# A nanobody against an AMP-binding enzyme's C-terminal domain

The surface our nanobody covers is a stretch of helix, with acidic side chains at one end and uncharged ones further along, bordered by a short strand and loops. It belongs to an AMP-binding enzyme C-terminal domain-containing protein from Physalacriaceae. Every structure and outcome here comes from computation, and no affinity is measured.

Target: MNTFDPDRAKLSEEVETIIYTHPGQYVREVVVAGVSAGTSRNRHEKLLRAWIVLSKAGEKAGDPAVVDALRRWTERNLVKSKWLHGGIEVVGEFPESSNGKTLRRVLVDDYERRVGVFLKGKL

Starting nanobody: QVQLQESGGGLVQAGGSLRLSCAASGSTGKIIIMGWYRQAPGKQRELVAHSSIPNINVYADSVKGRFTISRDNAKNTVYLQMNSLKPEDTAVYYCNAQRRKGGRRLEEYWGQGTQVTVSS

A model of the two together, with the target as the first chain:
């Protein structure tokens, strides 16, 4: 489900839009995508996760404050099934193709690899 | 490209009202946020209100209850109804539009600004 899916793409765009609308204007760039839960109970479940690049206002507010503010904002303005149960991560920049398009799969694969490596105790 | 045309500013007595309008033209598809910022002399530009699809309106605390933002998507126009105006609302008001450009990044456009002056 981390391949292209029109319904998933619309869900991601909706959540990304809500993140942009926070009155603090903390976010310069955002990507929302589904990630694997990382548990053996139900590996087919996908959790929504956000990656953000901070604006100048977000940098001044600081990562923990921004992440908490955006979690509360999205939970206030979205139904529970659209909440960011996969978390929010601040990044410096997004991976891009040679054409400058954001590589959403790279973000997802990198996260899922890190979670897998961490669970194996190699981190 | 997007051009923003503001109107409705002026001089008004405290307690009065003004309605600002901002019409977007050009490549207006995928505009997801339209709104208003203001900047008083010697101060940083600050958000006043914005309206985003599907239907989220956000206001600065200082204007809640007095200002109302509305949006006419068919005309690509945003309005700011400003009631119970105070001298501290005096500022240049800038229209802002934010459009999706190739994915997750928003492209930001600004109007020229319109002066609002509230006399005591």
């Amino acid at each position: 489900m981390n391949t292209f899916d029109p319904d998933r793409a619309k869900l991601s765009e909706e959540v990304e839009t809500i993140i942009y609308t926070h009155p603090g204007q903390y976010v310069r760039e955002v990507v929302v995508a589904g990630v694997s839960a990382g548990t053996s109970r139900n590996r087919h479940e996908k959790l929504l996760r956000a990656w953000i690049v901070l604006s100048k206002a977000g940098e001044k507010a600081g990562d923990p404050a921004v992440v908490d503010a955006l979690r509360r904002w999205t939970e206030r303005n979205l139904v529970k099934s659209k909440w960011l149960h996969g978390g929010i991560e601040v990044v410096g920049e997004f991976p891009e193709s040679s054409n400058g398009k954001t590589l959403r799969r790279v973000l997802v694969d990198d996260y899922e690899r890190r979670v897998g490596v961490f669970l194996k105790g190699k981190l | 490209q997007v051009q923003l045309q503001e109107s409705g500013g002026g001089l008004v007595q405290a307690g009065g009202s003004l309605r600002l309008s901002c019409a977007a033209s050009g490549s207006t598809g995928k505009i997801i946020i339209m709104g208003w910022y203001r900047q008083a002399p010697g101060k940083q530009r600050e958000l006043v209100a914005h309206s985003s699809i599907p239907n989220i309106n956000v206001y600065a605390d200082s204007v809640k209850g007095r200002f109302t933002i509305s949006r006419d998507n068919a005309k690509n126009t945003v309005y700011l109804q400003m009631n119970s105006l105070k001298p501290e609302d005096t500022a240049v008001y800038y229209c802002n539009a934010q459009r999706r450009k190739g994915g997750r990044r928003l492209e930001e456009y600004w109007g020229q600004g319109t002066q609002v002056t509230v006399s005591s």

Numbering runs sequentially along each chain, without an antibody scheme. At each step a script makes substitutions in the nanobody, and we compare the variant with the running best, initially the starting design.

## Step 1: K30I/I56V

Lys30, in CDR1, has no steady partner, while Ile56, in CDR2, rests against the target's Ile18. The variant ranks worse and has no reliable pose. Shortening Ile56 may loosen a hydrophobic contact, but we cannot separate the two changes.

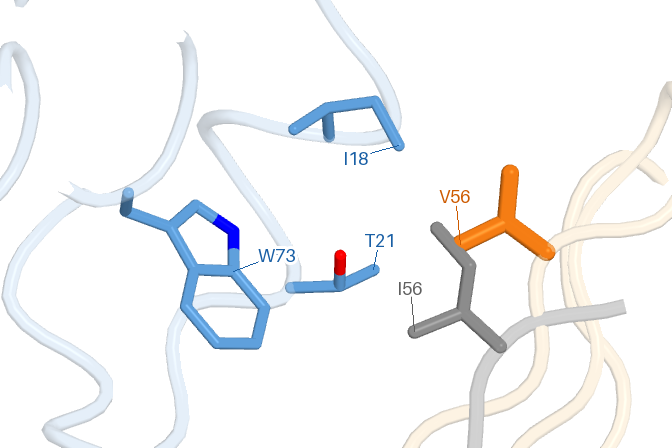
I56V beside target Ile18, Thr21 and Trp73, with the old side chain gray, the new one orange and target residues blue. In every panel, a dashed line is a polar contact in that particular model; a bond that most other predictions lack is treated as absent in the text.

## Step 2: V58P/R104K/L106H

Val58, in CDR2, touches target Pro23 and Trp73. In CDR3, Arg104 forms salt bridges with target Glu29 and Glu96, hydrogen-bonds to Thr102 and the Tyr20 backbone, and lies against Val31 and Phe94. Binder Leu106 leans on that same tyrosine.

By the model, this variant is less likely to bind, and its placement is uncertain. Proline may distort the backbone, or histidine may be too polar a replacement for leucine.

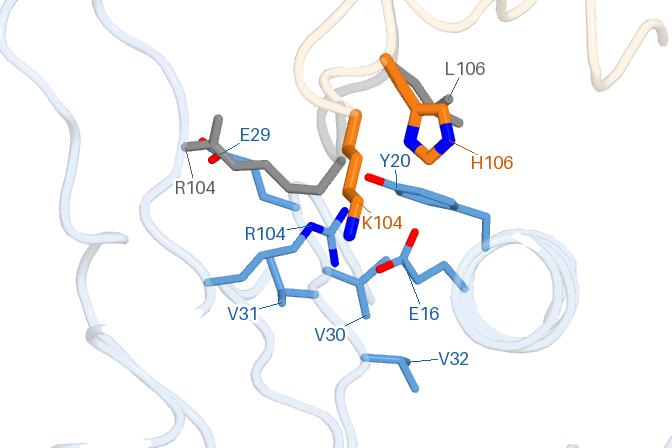
R104K/L106H laid onto the earlier pose, near target Tyr20, Glu29 and Val31.

## Step 3: I32V/R100T/R105G

Ile32, in CDR1, sits on target Thr17. In CDR3, Arg100 pairs with target Glu13 and Glu16, while Arg105 pairs with Glu29 close to the like-charged Arg28. The combination is predicted to diminish binding. No dependable pose emerges, perhaps because two positive charges facing acidic residues vanish together.

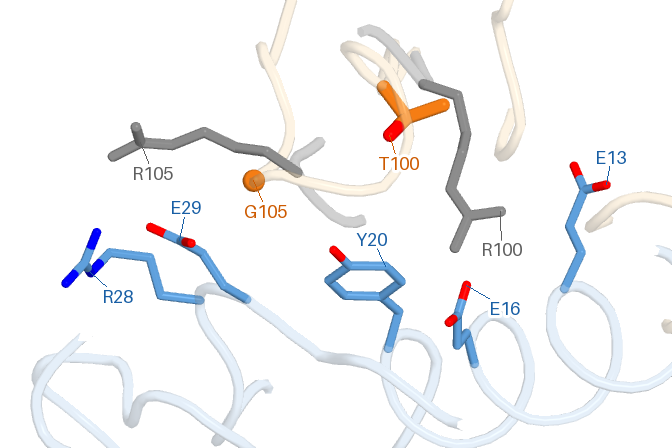
R100T/R105G with target Glu13, Glu16, Arg28 and Glu29.

## Step 4: H50T/S52E/L106M

In CDR2, His50 presses on target Thr21 and hydrogen-bonds to its backbone, and Ser52 grazes the same threonine. Leu106 contacts target Tyr20. This one ranks worse, with no convincing complex. Threonine may fall short of the histidine's reach, and glutamate may put a charge where nothing balances it.

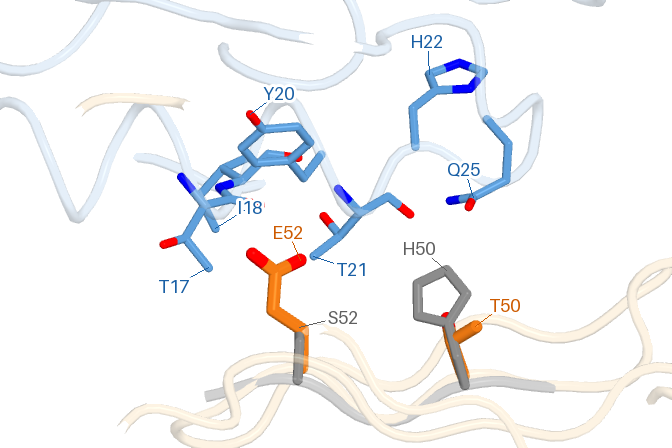
S52E/H50T laid onto the earlier pose, around target Tyr20, Thr21 and Gln25.

## Step 5: V58Q/L106R

Both old side chains are hydrophobic, with Val58 against target Pro23 and Trp73, and Leu106 against target Tyr20. Predicted binding diminishes, and the pose is unresolved. Polar or charged replacements plausibly cover these rings less well.

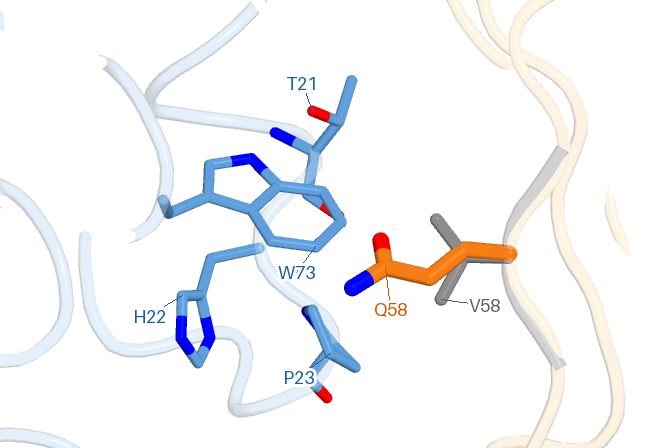
V58Q laid onto the earlier pose, near target Pro23 and Trp73.

## Step 6: R104S/L106F

Here we replace Arg104, with its salt bridges to target Glu29 and Glu96, and Leu106, the neighbour of target Tyr20. The ranking is essentially unchanged, so the starting design remains the running best.

Ser104 keeps only the contact and hydrogen bond with target Thr102. Phe106 still meets target Tyr20, which gains a hydrogen bond from binder Gln98. The arginine's salt bridges therefore seem dispensable, although these other contacts may be compensating.

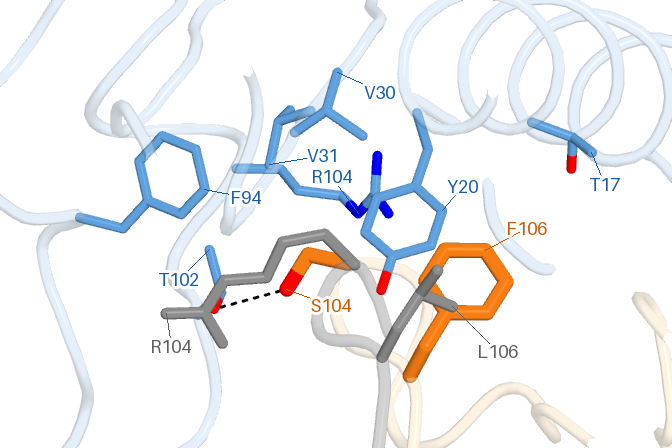
R104S/L106F with target Tyr20, Val31, Phe94 and Thr102.

## Step 7: I32S/S52Y/R105H

Ile32 covers target Thr17, Ser52 brushes Thr21, and Arg105 pairs with Glu29. The model finds the variant less likely to bind and cannot place it firmly. Lost hydrophobic cover, crowding by tyrosine or a weakened charge pair could each be responsible.

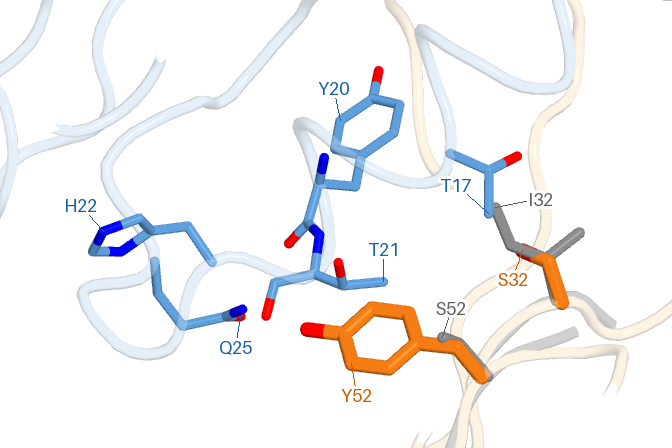
S52Y/I32S laid onto the earlier pose, beside target Thr17 and Thr21.

## Step 8: S52N/I56P/R104E

Ser52 lightly touches target Thr21, Ile56 rests on Ile18, and the binder's Arg104 bridges target Glu29 and Glu96. The result ranks worse, without a trustworthy pose. Glutamate may be repelled by that acidic pair, though proline could also disturb CDR2.

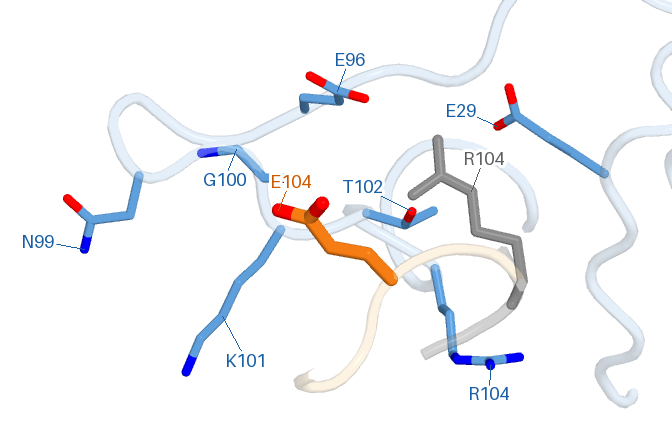
R104E laid onto the earlier pose, near target Glu29, Glu96 and Thr102.

## Step 9: P54I/R100Y/R104K

Pro54, in CDR2, has no steady contact. Arg100 pairs with target Glu13 and Glu16, and binder Arg104 with target Glu29 and Glu96. These substitutions are predicted to boost binding greatly, and all three enter the new running best.

The pose shifts. Ile54 now covers target Ile18 and Thr21, while Tyr100 lies against Glu13 and hydrogen-bonds to Glu16. Lys104 keeps the backbone hydrogen bond to target Tyr20, adds a hydrogen bond to the Gly100 backbone and touches Lys101.

Elsewhere, binder Lys30 reaches target Glu13, and binder Ile32 reaches Tyr20. Binder His50 moves from target Thr21 to Gln25, binder Ile56 leaves Ile18, and binder Val58 leaves Trp73. Closer packing along the helix plausibly outweighs the lost salt bridges, but no single substitution can take the credit.

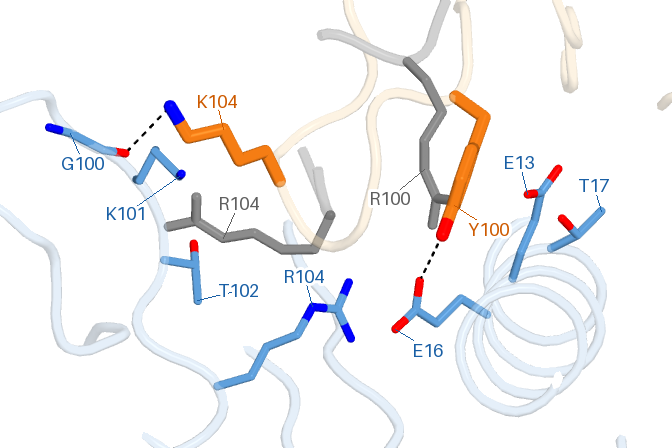
R104K/R100Y with target Glu13, Glu16, Gly100 and Lys101.

## Step 10: S52H/I54N

In the new pose, Ser52 sits against target Thr21, and Ile54 spans Ile18 and Thr21. The variant ranks far worse and lacks a credible pose. Asparagine probably makes poor cover for a hydrophobic patch, and histidine may be too bulky.

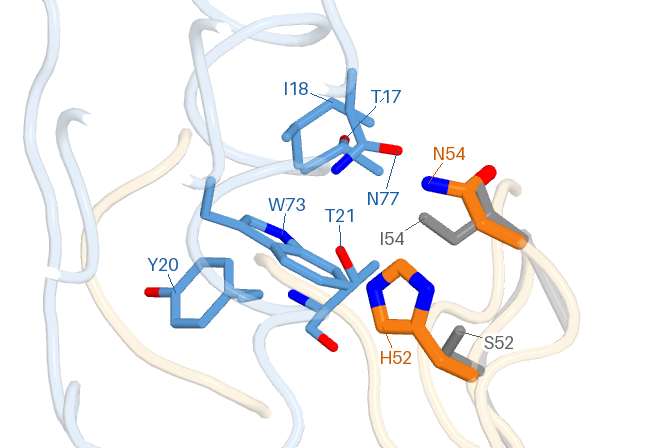
I54N/S52H laid onto the earlier pose, near target Ile18 and Thr21.

## Step 11: G103S/L106Y

Gly103, in CDR3, skims target residues including Glu16, Tyr20, Val30 and the target's own Arg104. Binder Leu106 lies on Tyr20. Binding becomes far less likely, by the model, and the placement is unclear. There may be no room for a side chain at 103, although the tyrosine could also interfere.

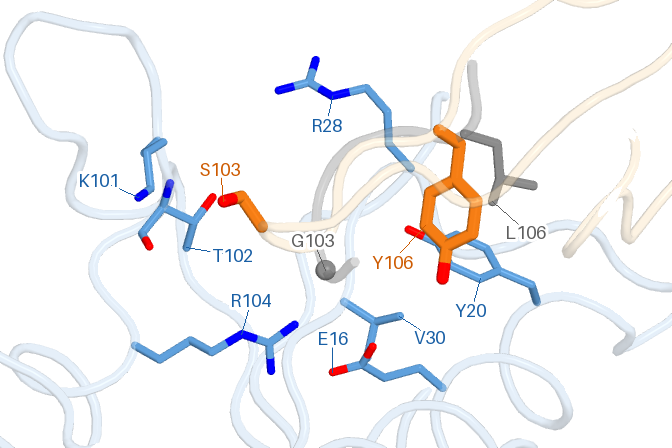
G103S/L106Y laid onto the earlier pose, among target Glu16, Tyr20, Val30 and Arg104.

## Step 12: I32L/I54L/G103D

Ile32 contacts target Thr17 and Tyr20, Ile54 contacts Ile18 and Thr21, and Gly103 passes close to Glu16. Predicted binding diminishes sharply, with no settled pose. The leucines preserve hydrophobicity but alter shape, while aspartate brings bulk and negative charge near a glutamate, so either kind of change might explain it.

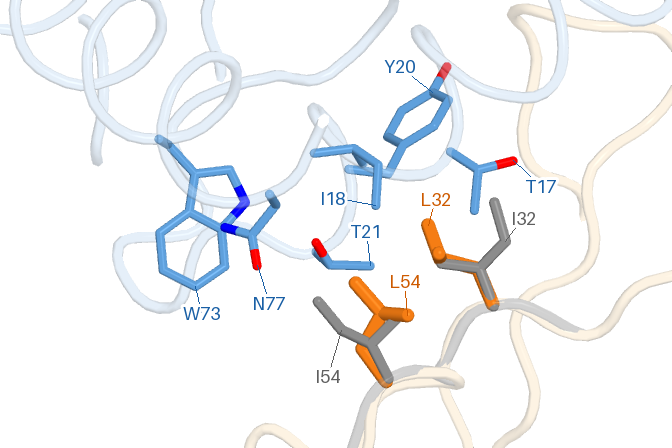
I54L/I32L laid onto the earlier pose, along target Thr17, Ile18, Tyr20 and Thr21.

## Step 13: I32D/Y100N/L106I

Ile32 and Leu106 both meet target Tyr20, and Tyr100 engages Glu13 and Glu16. This combination ranks far worse, and no reliable complex forms. Aspartate likely suits the hydrophobic contact badly, and asparagine lacks the tyrosine's reach and broad face.

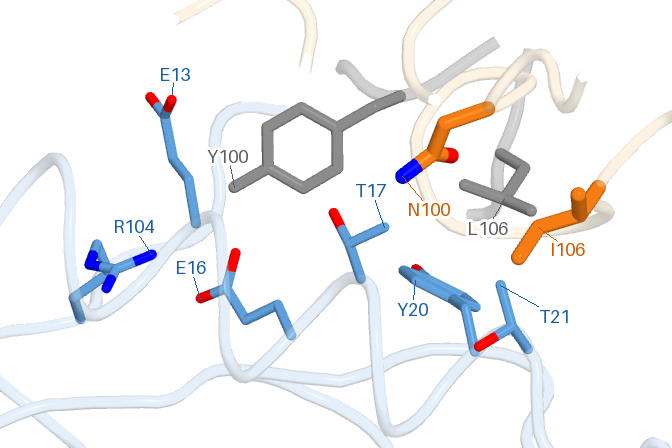
Y100N/L106I with target Glu13, Glu16 and Tyr20.

## Step 14: K30M/I53L/Y100F

Lys30 now forms a salt bridge with target Glu13. Ile53, in CDR2, grazes target Thr17 and Thr21, and Tyr100 hydrogen-bonds to Glu16. The model makes this variant much less likely to bind and leaves its pose in doubt. Phenylalanine lacks the hydroxyl that can donate to Glu16, which may matter, though its effect is not isolated.

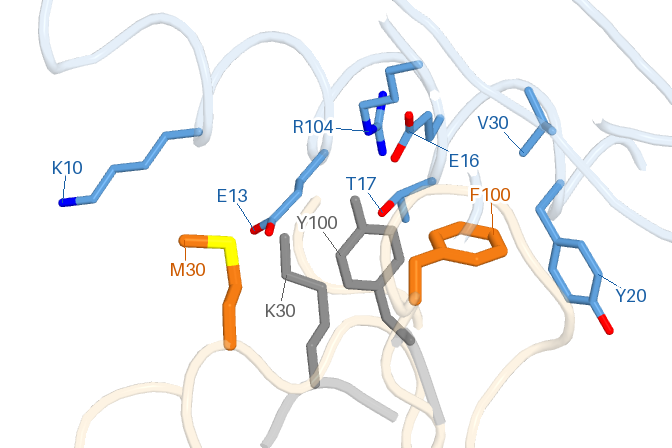
Y100F/K30M near target Glu13 and Glu16.

## Step 15: I56V/K104W

Ile56 currently rests on target Pro23 and Trp73, while Lys104 hydrogen-bonds to target Tyr20 and Gly100. The pair ranks better, and both substitutions join the running best.

Val56 keeps the same partners. Trp104 retains the backbone hydrogen bond to target Tyr20 and adds a backbone-to-backbone one with Val30. It also nestles against target Val31, Phe94, Asn99, Gly100 and Leu103. Burying the large ring may help, but the valine could contribute too.

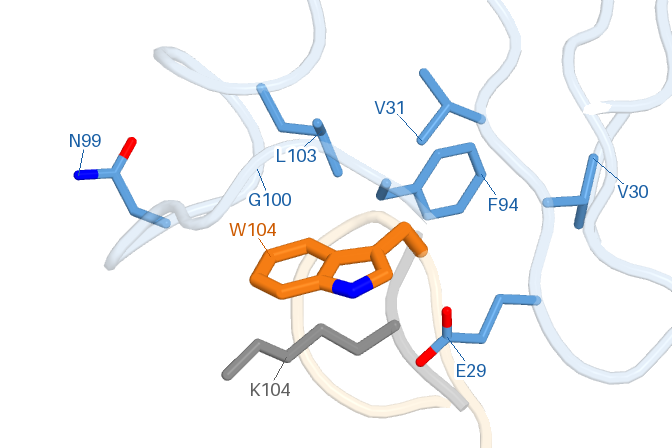
K104W among target Val30, Val31, Phe94, Gly100 and Leu103.

## Step 16: K30I/Q98K/W104K

Lys30 pairs with target Glu13, Gln98 in CDR3 brushes target Gln25, and Trp104 lies against Val31 and Phe94. The set is predicted to boost binding and becomes the running best.

Ile30 packs against target Glu13, Lys98 has no steady partner, and Lys104 again hydrogen-bonds to the Tyr20 and Gly100 backbones. Binder Gly103 gains a backbone hydrogen bond to target Thr102, and binder Arg105 lies against Arg28 despite their like charges. These contacts do not clearly explain the gain.

Notice that K30I and I56V, which ranked worse together in step 1, are now both present. Their effect apparently depends on the surrounding sequence and pose.

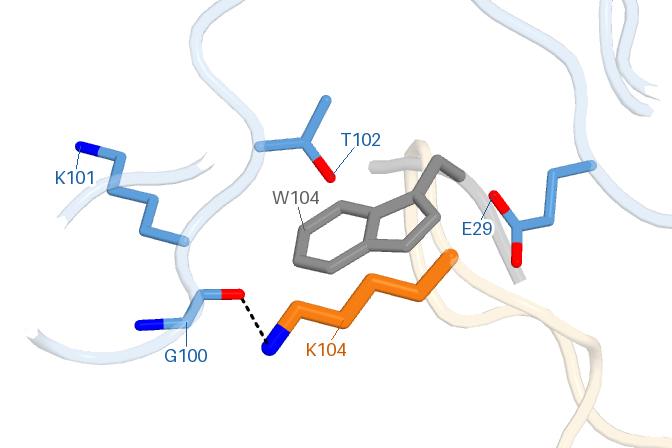
W104K, with the old binder laid onto the new pose, near target Glu29, Gly100, Lys101 and Thr102.

## What this target wants

The overall best comes from step 16 and carries K30I/P54I/I56V/Q98K/R100Y/R104K. It ranks far better than the start, with a confidently predicted interface.

Final nanobody: QVQLQESGGGLVQAGGSLRLSCAASGSTGIIIIMGWYRQAPGKQRELVAHSSIINVNVYADSVKGRFTISRDNAKNTVYLQMNSLKPEDTAVYYCNAKRYKGGKRLEEYWGQGTQVTVSS

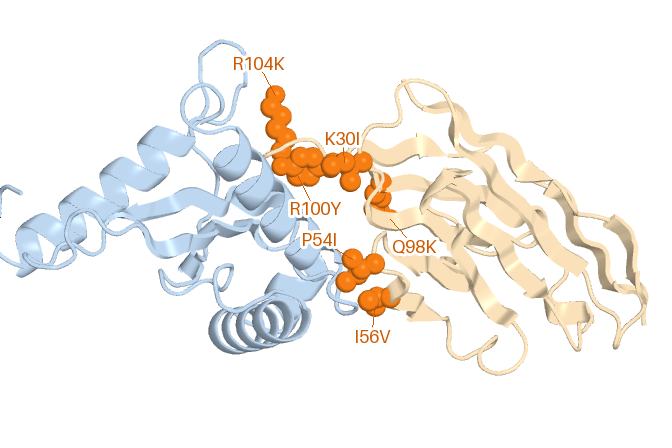
The final complex, with the target pale blue, the binder pale orange and side chains that differ from the start as orange spheres.

The predictions favor hydrophobic cover along the target's helix. Binder Ile32 and Leu106 meet Tyr20, Ile54 spans Ile18 and Thr21, and a small Ser52 fits beside them. Valines at binder positions 56 and 58 cover target Pro23, with Val56 also reaching Trp73.

At the acidic end, they favor binder Ile30 and Tyr100 against target Glu13, with the tyrosine hydrogen-bonding to Glu16. In CDR3 they favor glycine at 103 and a backbone hydrogen bond from 104 to target Tyr20, which both lysine and tryptophan support.

The predictions argue against polar replacements at 32, 54 and 58, larger residues at 52 and 103, and losing the tyrosine at 100. Even leucine at 32 and 54 appears in a variant that ranks far worse. Because every step combines substitutions, these preferences remain inferences, tied to the sequence and pose in which they arise.